Design review of a minibinder against a Sigma-70-like protein from Microbacteriaceae

The target is a Sigma-70-like protein, or possibly one domain of it: MTEPRQLEATATRDGRWWLVRVPDLDAVGQARTVRDIPAVAAEVAALHLNVPEEDVDVHVTVHVSEEAERLWEEARKIEEEARAVQQRAAELRREAVRLSRADGYKLDAAAAAFGVTPGRIQQLAAEPVAS

The starting binder is an 86-residue miniprotein: SMRELLRKMVDRLRGKDILIEIYHRNGKYVITIRAGDRIYTILLPDAERAKAFLKKFLGISEEKVDELLEEARKEGKTSISIRVKR

The target site joins a strand surface, including W17, L19 and V28, to a helical face bearing E43, V44, L47 and H48. The binder's third strand pairs with it, T41 and L43 making backbone hydrogen bonds to target D26, V28 and Q30. The binder's first helix lies over the target's strands, while its first two strands reach the helical face.

All structures and outcomes here are computed, and none is a laboratory measurement. Each design is compared with the baseline, the best binder so far, which is initially the starting sequence.

Should the binder carry M2S and D46Y, its predicted affinity for the target falls. In the first helix, M2 lies against target L19, V28 and Q30 and hydrogen-bonds to D14 through the backbone; the short serine only touches D14 and L19. Tyrosine at loop position 46 trades a salt bridge with target R32 for contact with W17. Binder L5 also loses target L19, and binder P45 loses Q30. Either mutation could be responsible.

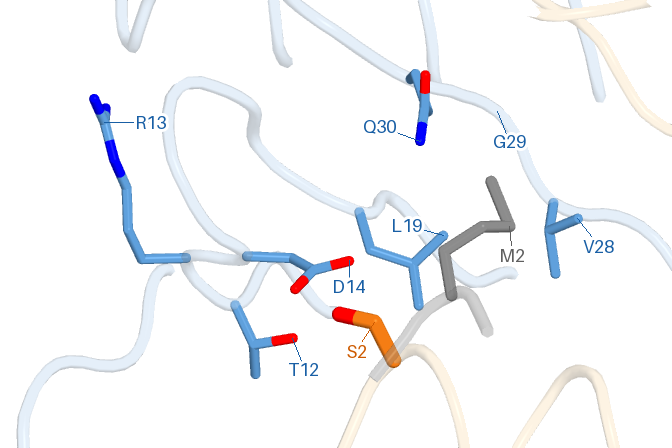
M2S near target D14, L19, V28 and Q30, with the old side chain gray, the new one orange and target residues blue. Each close-up shows one of several predicted models, with close polar atoms joined by dashes; the text goes by what most predictions agree on, which may be fewer bonds.

Introducing M2R into the binder sharply decreases its predicted affinity. No reliable bound arrangement emerges, so there are no new contacts to inspect. Arginine has the length to replace methionine, but probably brings a charge to a place, over target L19 and V28, that suits a nonpolar chain.

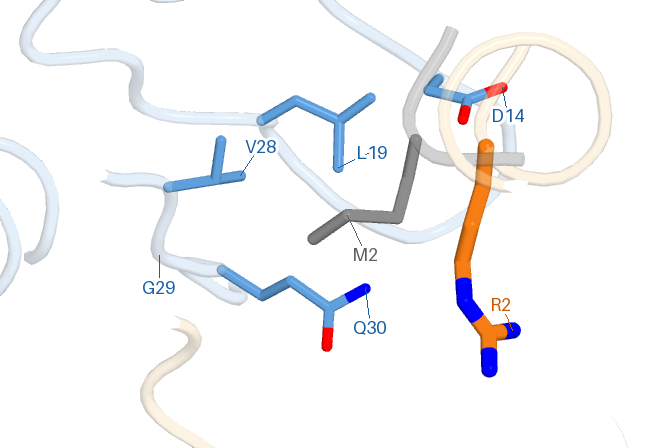
M2R with target D14, L19, V28 and Q30.

When T41Y is introduced, the modelled complex is much weaker, and the binder's position becomes uncertain. T41 sits in the pairing strand, fits against target A27, V44 and H48, and hydrogen-bonds to H48. A tyrosine ring is probably too large for that space and could push the paired backbones apart.

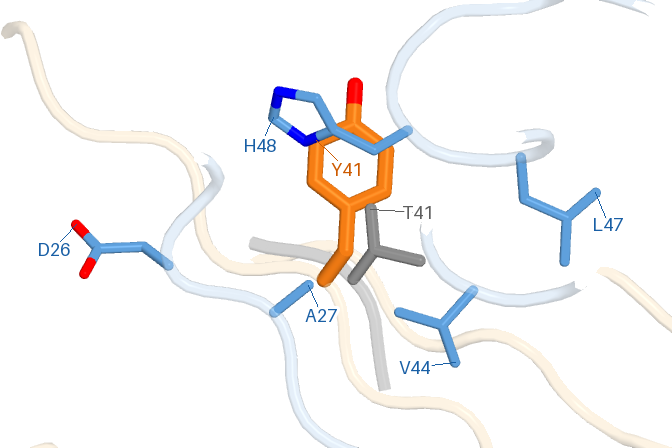
T41Y with target A27, V44 and H48.

The L5A and V30Q variant is one to drop, as it is predicted to bind far worse and has no dependable placement. In the baseline, L5 in the first helix covers target L19 and R21, and V30 in the second strand meets target L47. Alanine removes nonpolar surface, while glutamine puts a polar group beside a leucine. Both are plausible costs, and this design cannot separate them.

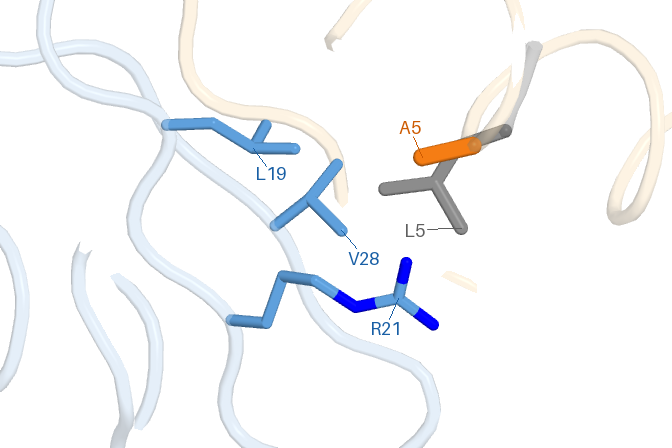
L5A with target L19, R21 and V28.

T41V with L43F greatly weakens predicted binding, leaving the complex poorly defined. Valine keeps threonine's shape but lacks the hydroxyl that can bond to target H48. Phenylalanine may crowd the space that binder L43 occupies against target E43 and V44. Both lie in the pairing strand, and either could disturb it.

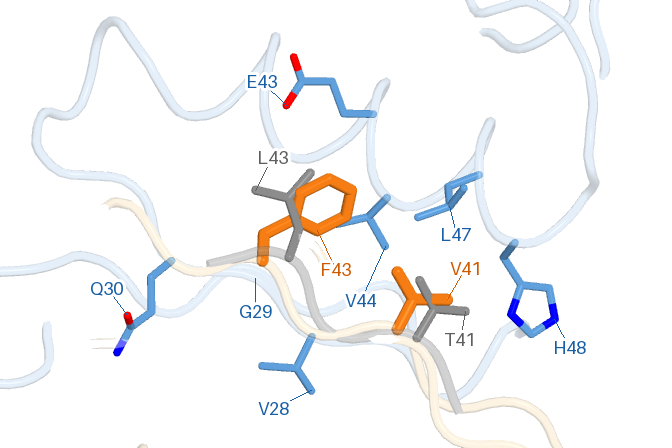
L43F and T41V with target V28, E43, V44 and H48.

What M2T and L43I produce is much weaker predicted binding, without a trustworthy model of the complex. Threonine lacks methionine's reach across target L19 and V28. Isoleucine is as large as leucine but branches nearer the backbone, which may fit poorly against the target helix. Their separate effects are unknown.

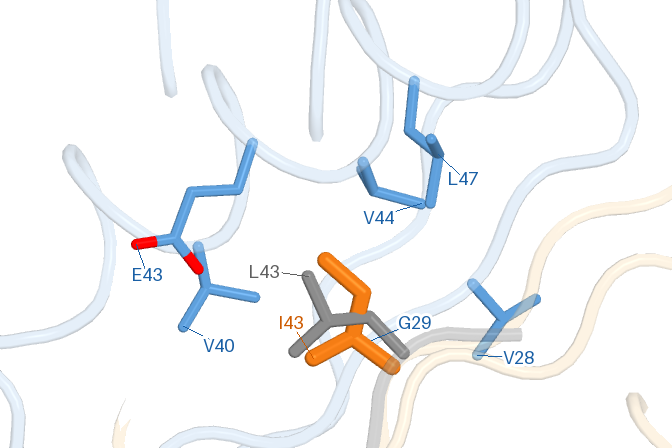
L43I with target V28, V40, E43 and V44.

Should the binder carry T41I and R49N, its expected affinity falls steeply, and its placement is unresolved. Isoleucine adds bulk at position 41 and removes the hydroxyl near target H48. In the binder's second helix, R49 rests on target W17 and hydrogen-bonds to Q30, and asparagine may be too short to do either. Neither mutation can be blamed alone.

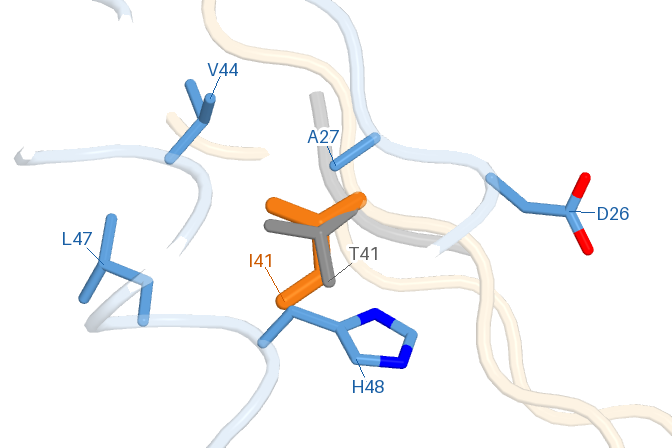
T41I with target A27, V44 and H48.

Introducing S1R decreases predicted affinity. The binder's terminal serine only grazes target D14 and L19, whereas arginine rests against D14 without forming a salt bridge. Contact with target V28 passes from binder M2 to L5. The first helix may shift unfavorably, though these small changes do not clearly explain the loss.

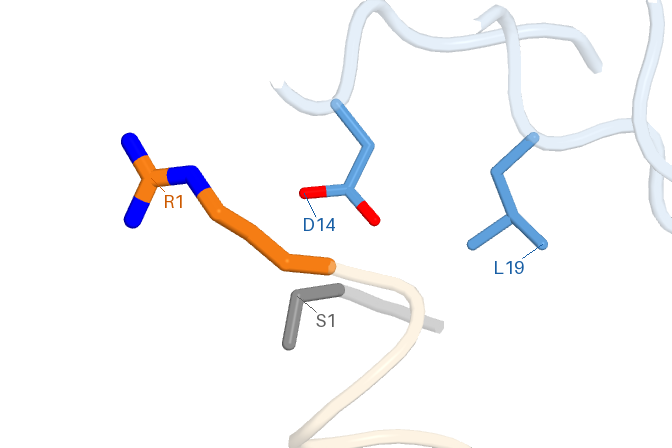
S1R with target D14 and L19.

When L43V is introduced, the modelled complex is weaker. Valine keeps the backbone bond to target V28 and the contact with V44, but loses the backbone bond to Q30 and the contact with E43. The binder's D46 salt bridge and R49 hydrogen bond also disappear, although L5 gains target V28. The shorter side chain appears to loosen this end of the pairing strand.

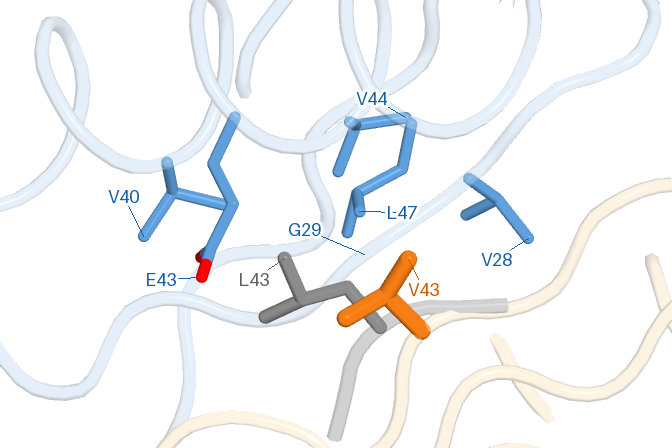
L43V with target V28, V40, E43 and V44.

The P45K variant is predicted to bind far worse, with no credible docked structure. P45 sits in the loop just after the pairing strand, against target W17 and Q30. Proline restricts the backbone and offers a compact nonpolar ring to the tryptophan. Lysine gives up both features, and its positive charge may be unwelcome near target R32.

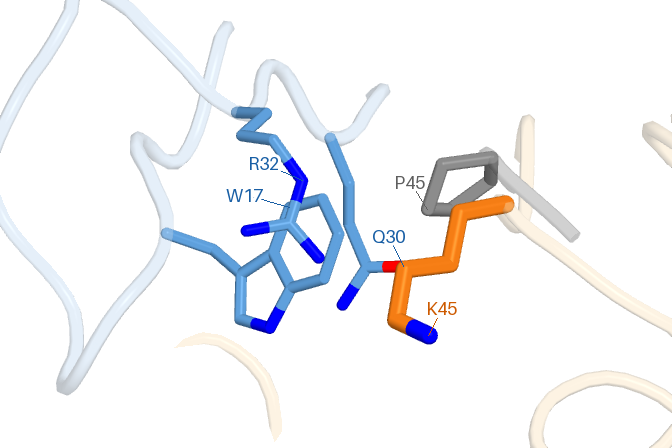
P45K with target W17, Q30 and R32.

L5V with Y40I improves predicted binding, and this design becomes the baseline. V5 still touches target L19 and R21, and I40, in the pairing strand, still touches D26. The gains are farther along the binder's first helix, where M9 now meets target D26 and V28 and R12 forms a salt bridge with D26. Smaller side chains may let that helix settle closer, though neither mutation is tested alone. The D46 salt bridge to target R32 is lost, suggesting that it is dispensable.

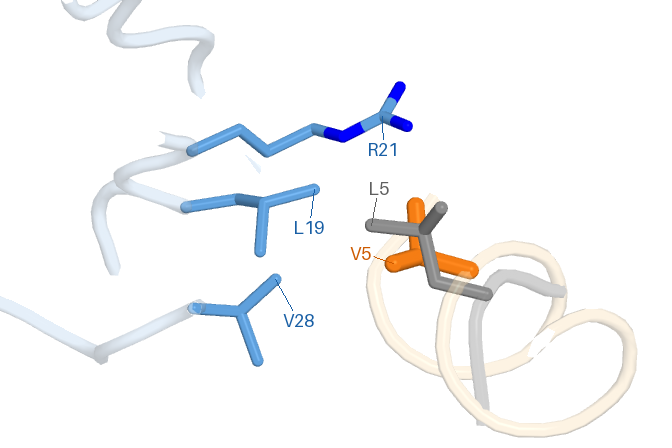
L5V with target L19, R21 and V28.

What R49Q produces is tighter predicted binding, so it is carried forward too. In the current baseline, R49 hydrogen-bonds to target Q30 but no longer touches W17. Glutamine keeps the bond and restores the tryptophan contact. Its neutral amide can pair with another glutamine, and its shorter chain may lie more easily against the ring.

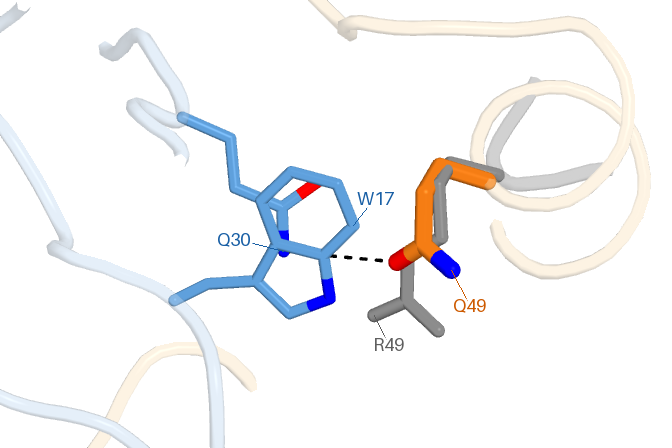
R49Q with target W17 and Q30.

Should the binder carry I39K, its predicted affinity rises, and the mutation joins the baseline. I39, early in the pairing strand, simply leans on target H48. Lysine keeps that contact and adds hydrogen bonds to the backbone of target L47 and H48. Exposed carbonyls at the end of a helix suit a positive amino group, which probably outweighs binder M2's lost contact with target Q30.

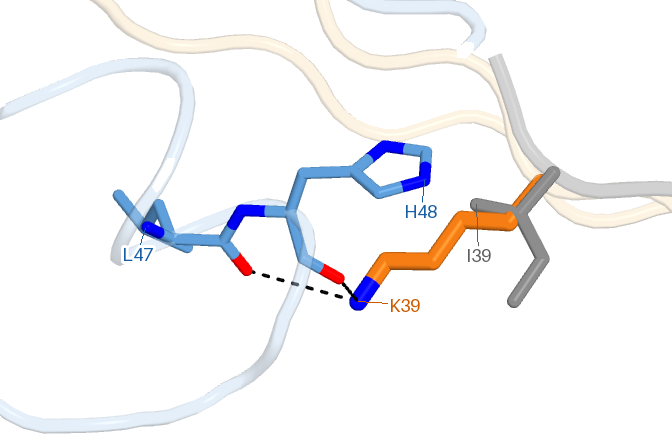
I39K with target L47 and H48.

Introducing M9F leaves predicted affinity essentially unchanged, and the baseline keeps methionine. Phenylalanine touches the same target residues, D26 and V28, while binder M2 regains Q30 and binder V5 picks up V28. This first-helix position seems to have room for a ring, but the added contacts bring no clear benefit.

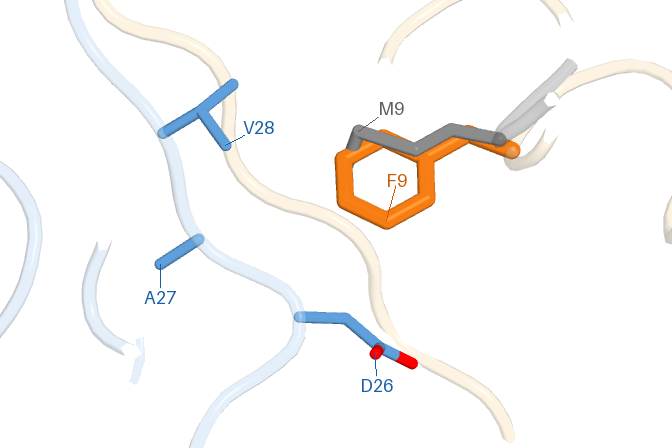
M9F with target D26, A27 and V28.

When R25Y is introduced, the modelled complex is weaker. From the binder's first strand, R25 lies along target L47, whereas tyrosine only brushes E43. Binder K39 loses its bond to the L47 backbone, and T41 loses target V44. Target Q30 gains contact with M2 and a bond to Q49, apparently without compensating. Arginine's flexible chain may follow this helix better than a rigid ring does.

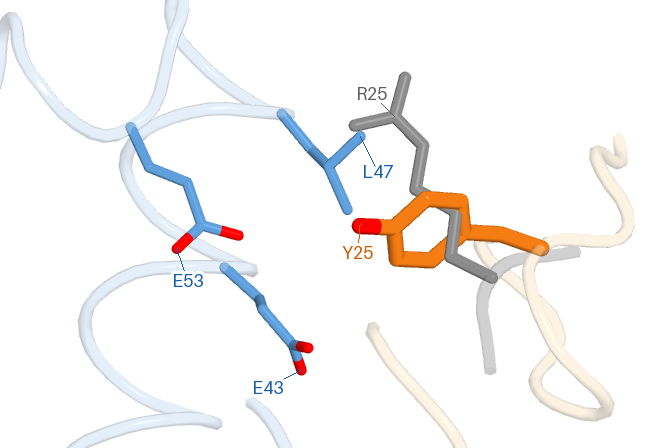
R25Y with target E43, L47 and E53.

The L43V variant of the current baseline is predicted to bind far worse. This time both backbone bonds, to target V28 and Q30, survive, and binder M2 regains Q30. Valine still touches target V44 but cannot reach V40 or E43 as leucine does. Reduced contact with the target helix is common to both L43V designs, making it a likelier cause than broken strand pairing.

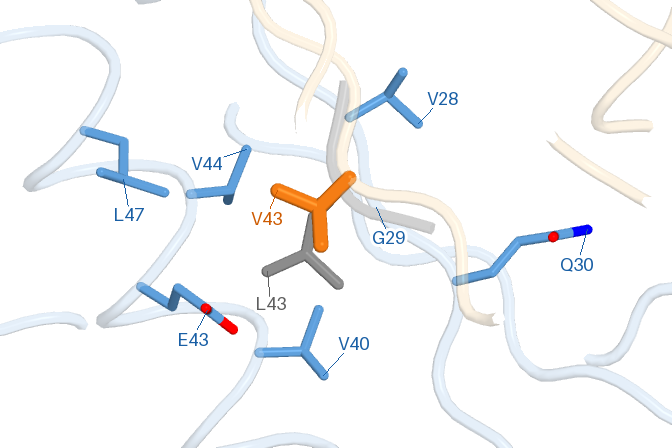
L43V with target V28, Q30, V40, E43 and V44.

The best design overall carries L5V, I39K, Y40I and R49Q. It has a confidently modelled interface and is predicted to bind far better than the starting binder: SMREVLRKMVDRLRGKDILIEIYHRNGKYVITIRAGDRKITILLPDAEQAKAFLKKFLGISEEKVDELLEEARKEGKTSISIRVKR

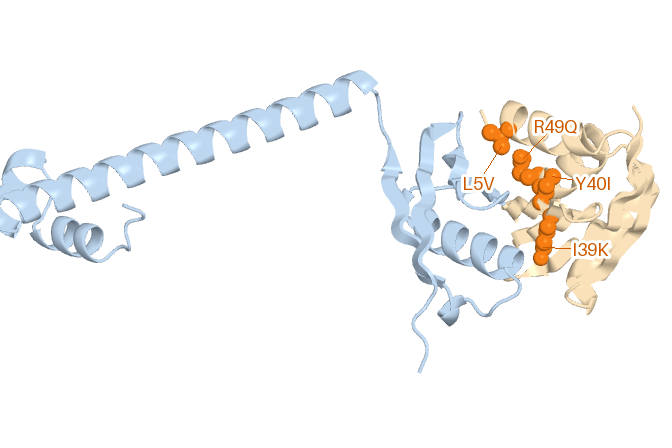
The whole final complex, with the target pale blue, the binder pale orange and side chains that differ from the start as orange spheres.

The predictions favor a binder strand paired with target D26, V28 and Q30, with closely fitted side chains facing the target helix. Binder position 41 favors a small threonine that bonds to target H48, and position 43 a leucine that reaches target V40, E43 and V44. Every design altering either fares worse, although only T41Y and L43V are tested alone. Proline is preferred to lysine at position 45, beside target W17.

Around that strand, the models favor lysine at binder position 39 for the end of the target helix, arginine at 25 along target L47, and glutamine at 49 against target W17. Q49's bond to target Q30 comes and goes, and is absent from the final model. In the first helix, they favor methionine at 2 over target L19 and V28, and accept methionine or phenylalanine at 9. Valine at 5 and isoleucine at 40 are supported as a pair, accompanied by the salt bridge from binder R12 to target D26.

The predictions argue against arginine at binder positions 1 and 2, tyrosine at 25 and 41, and shortening leucine 43. Added contacts at the margins do not appear to make up for a poorer fit against the target helix.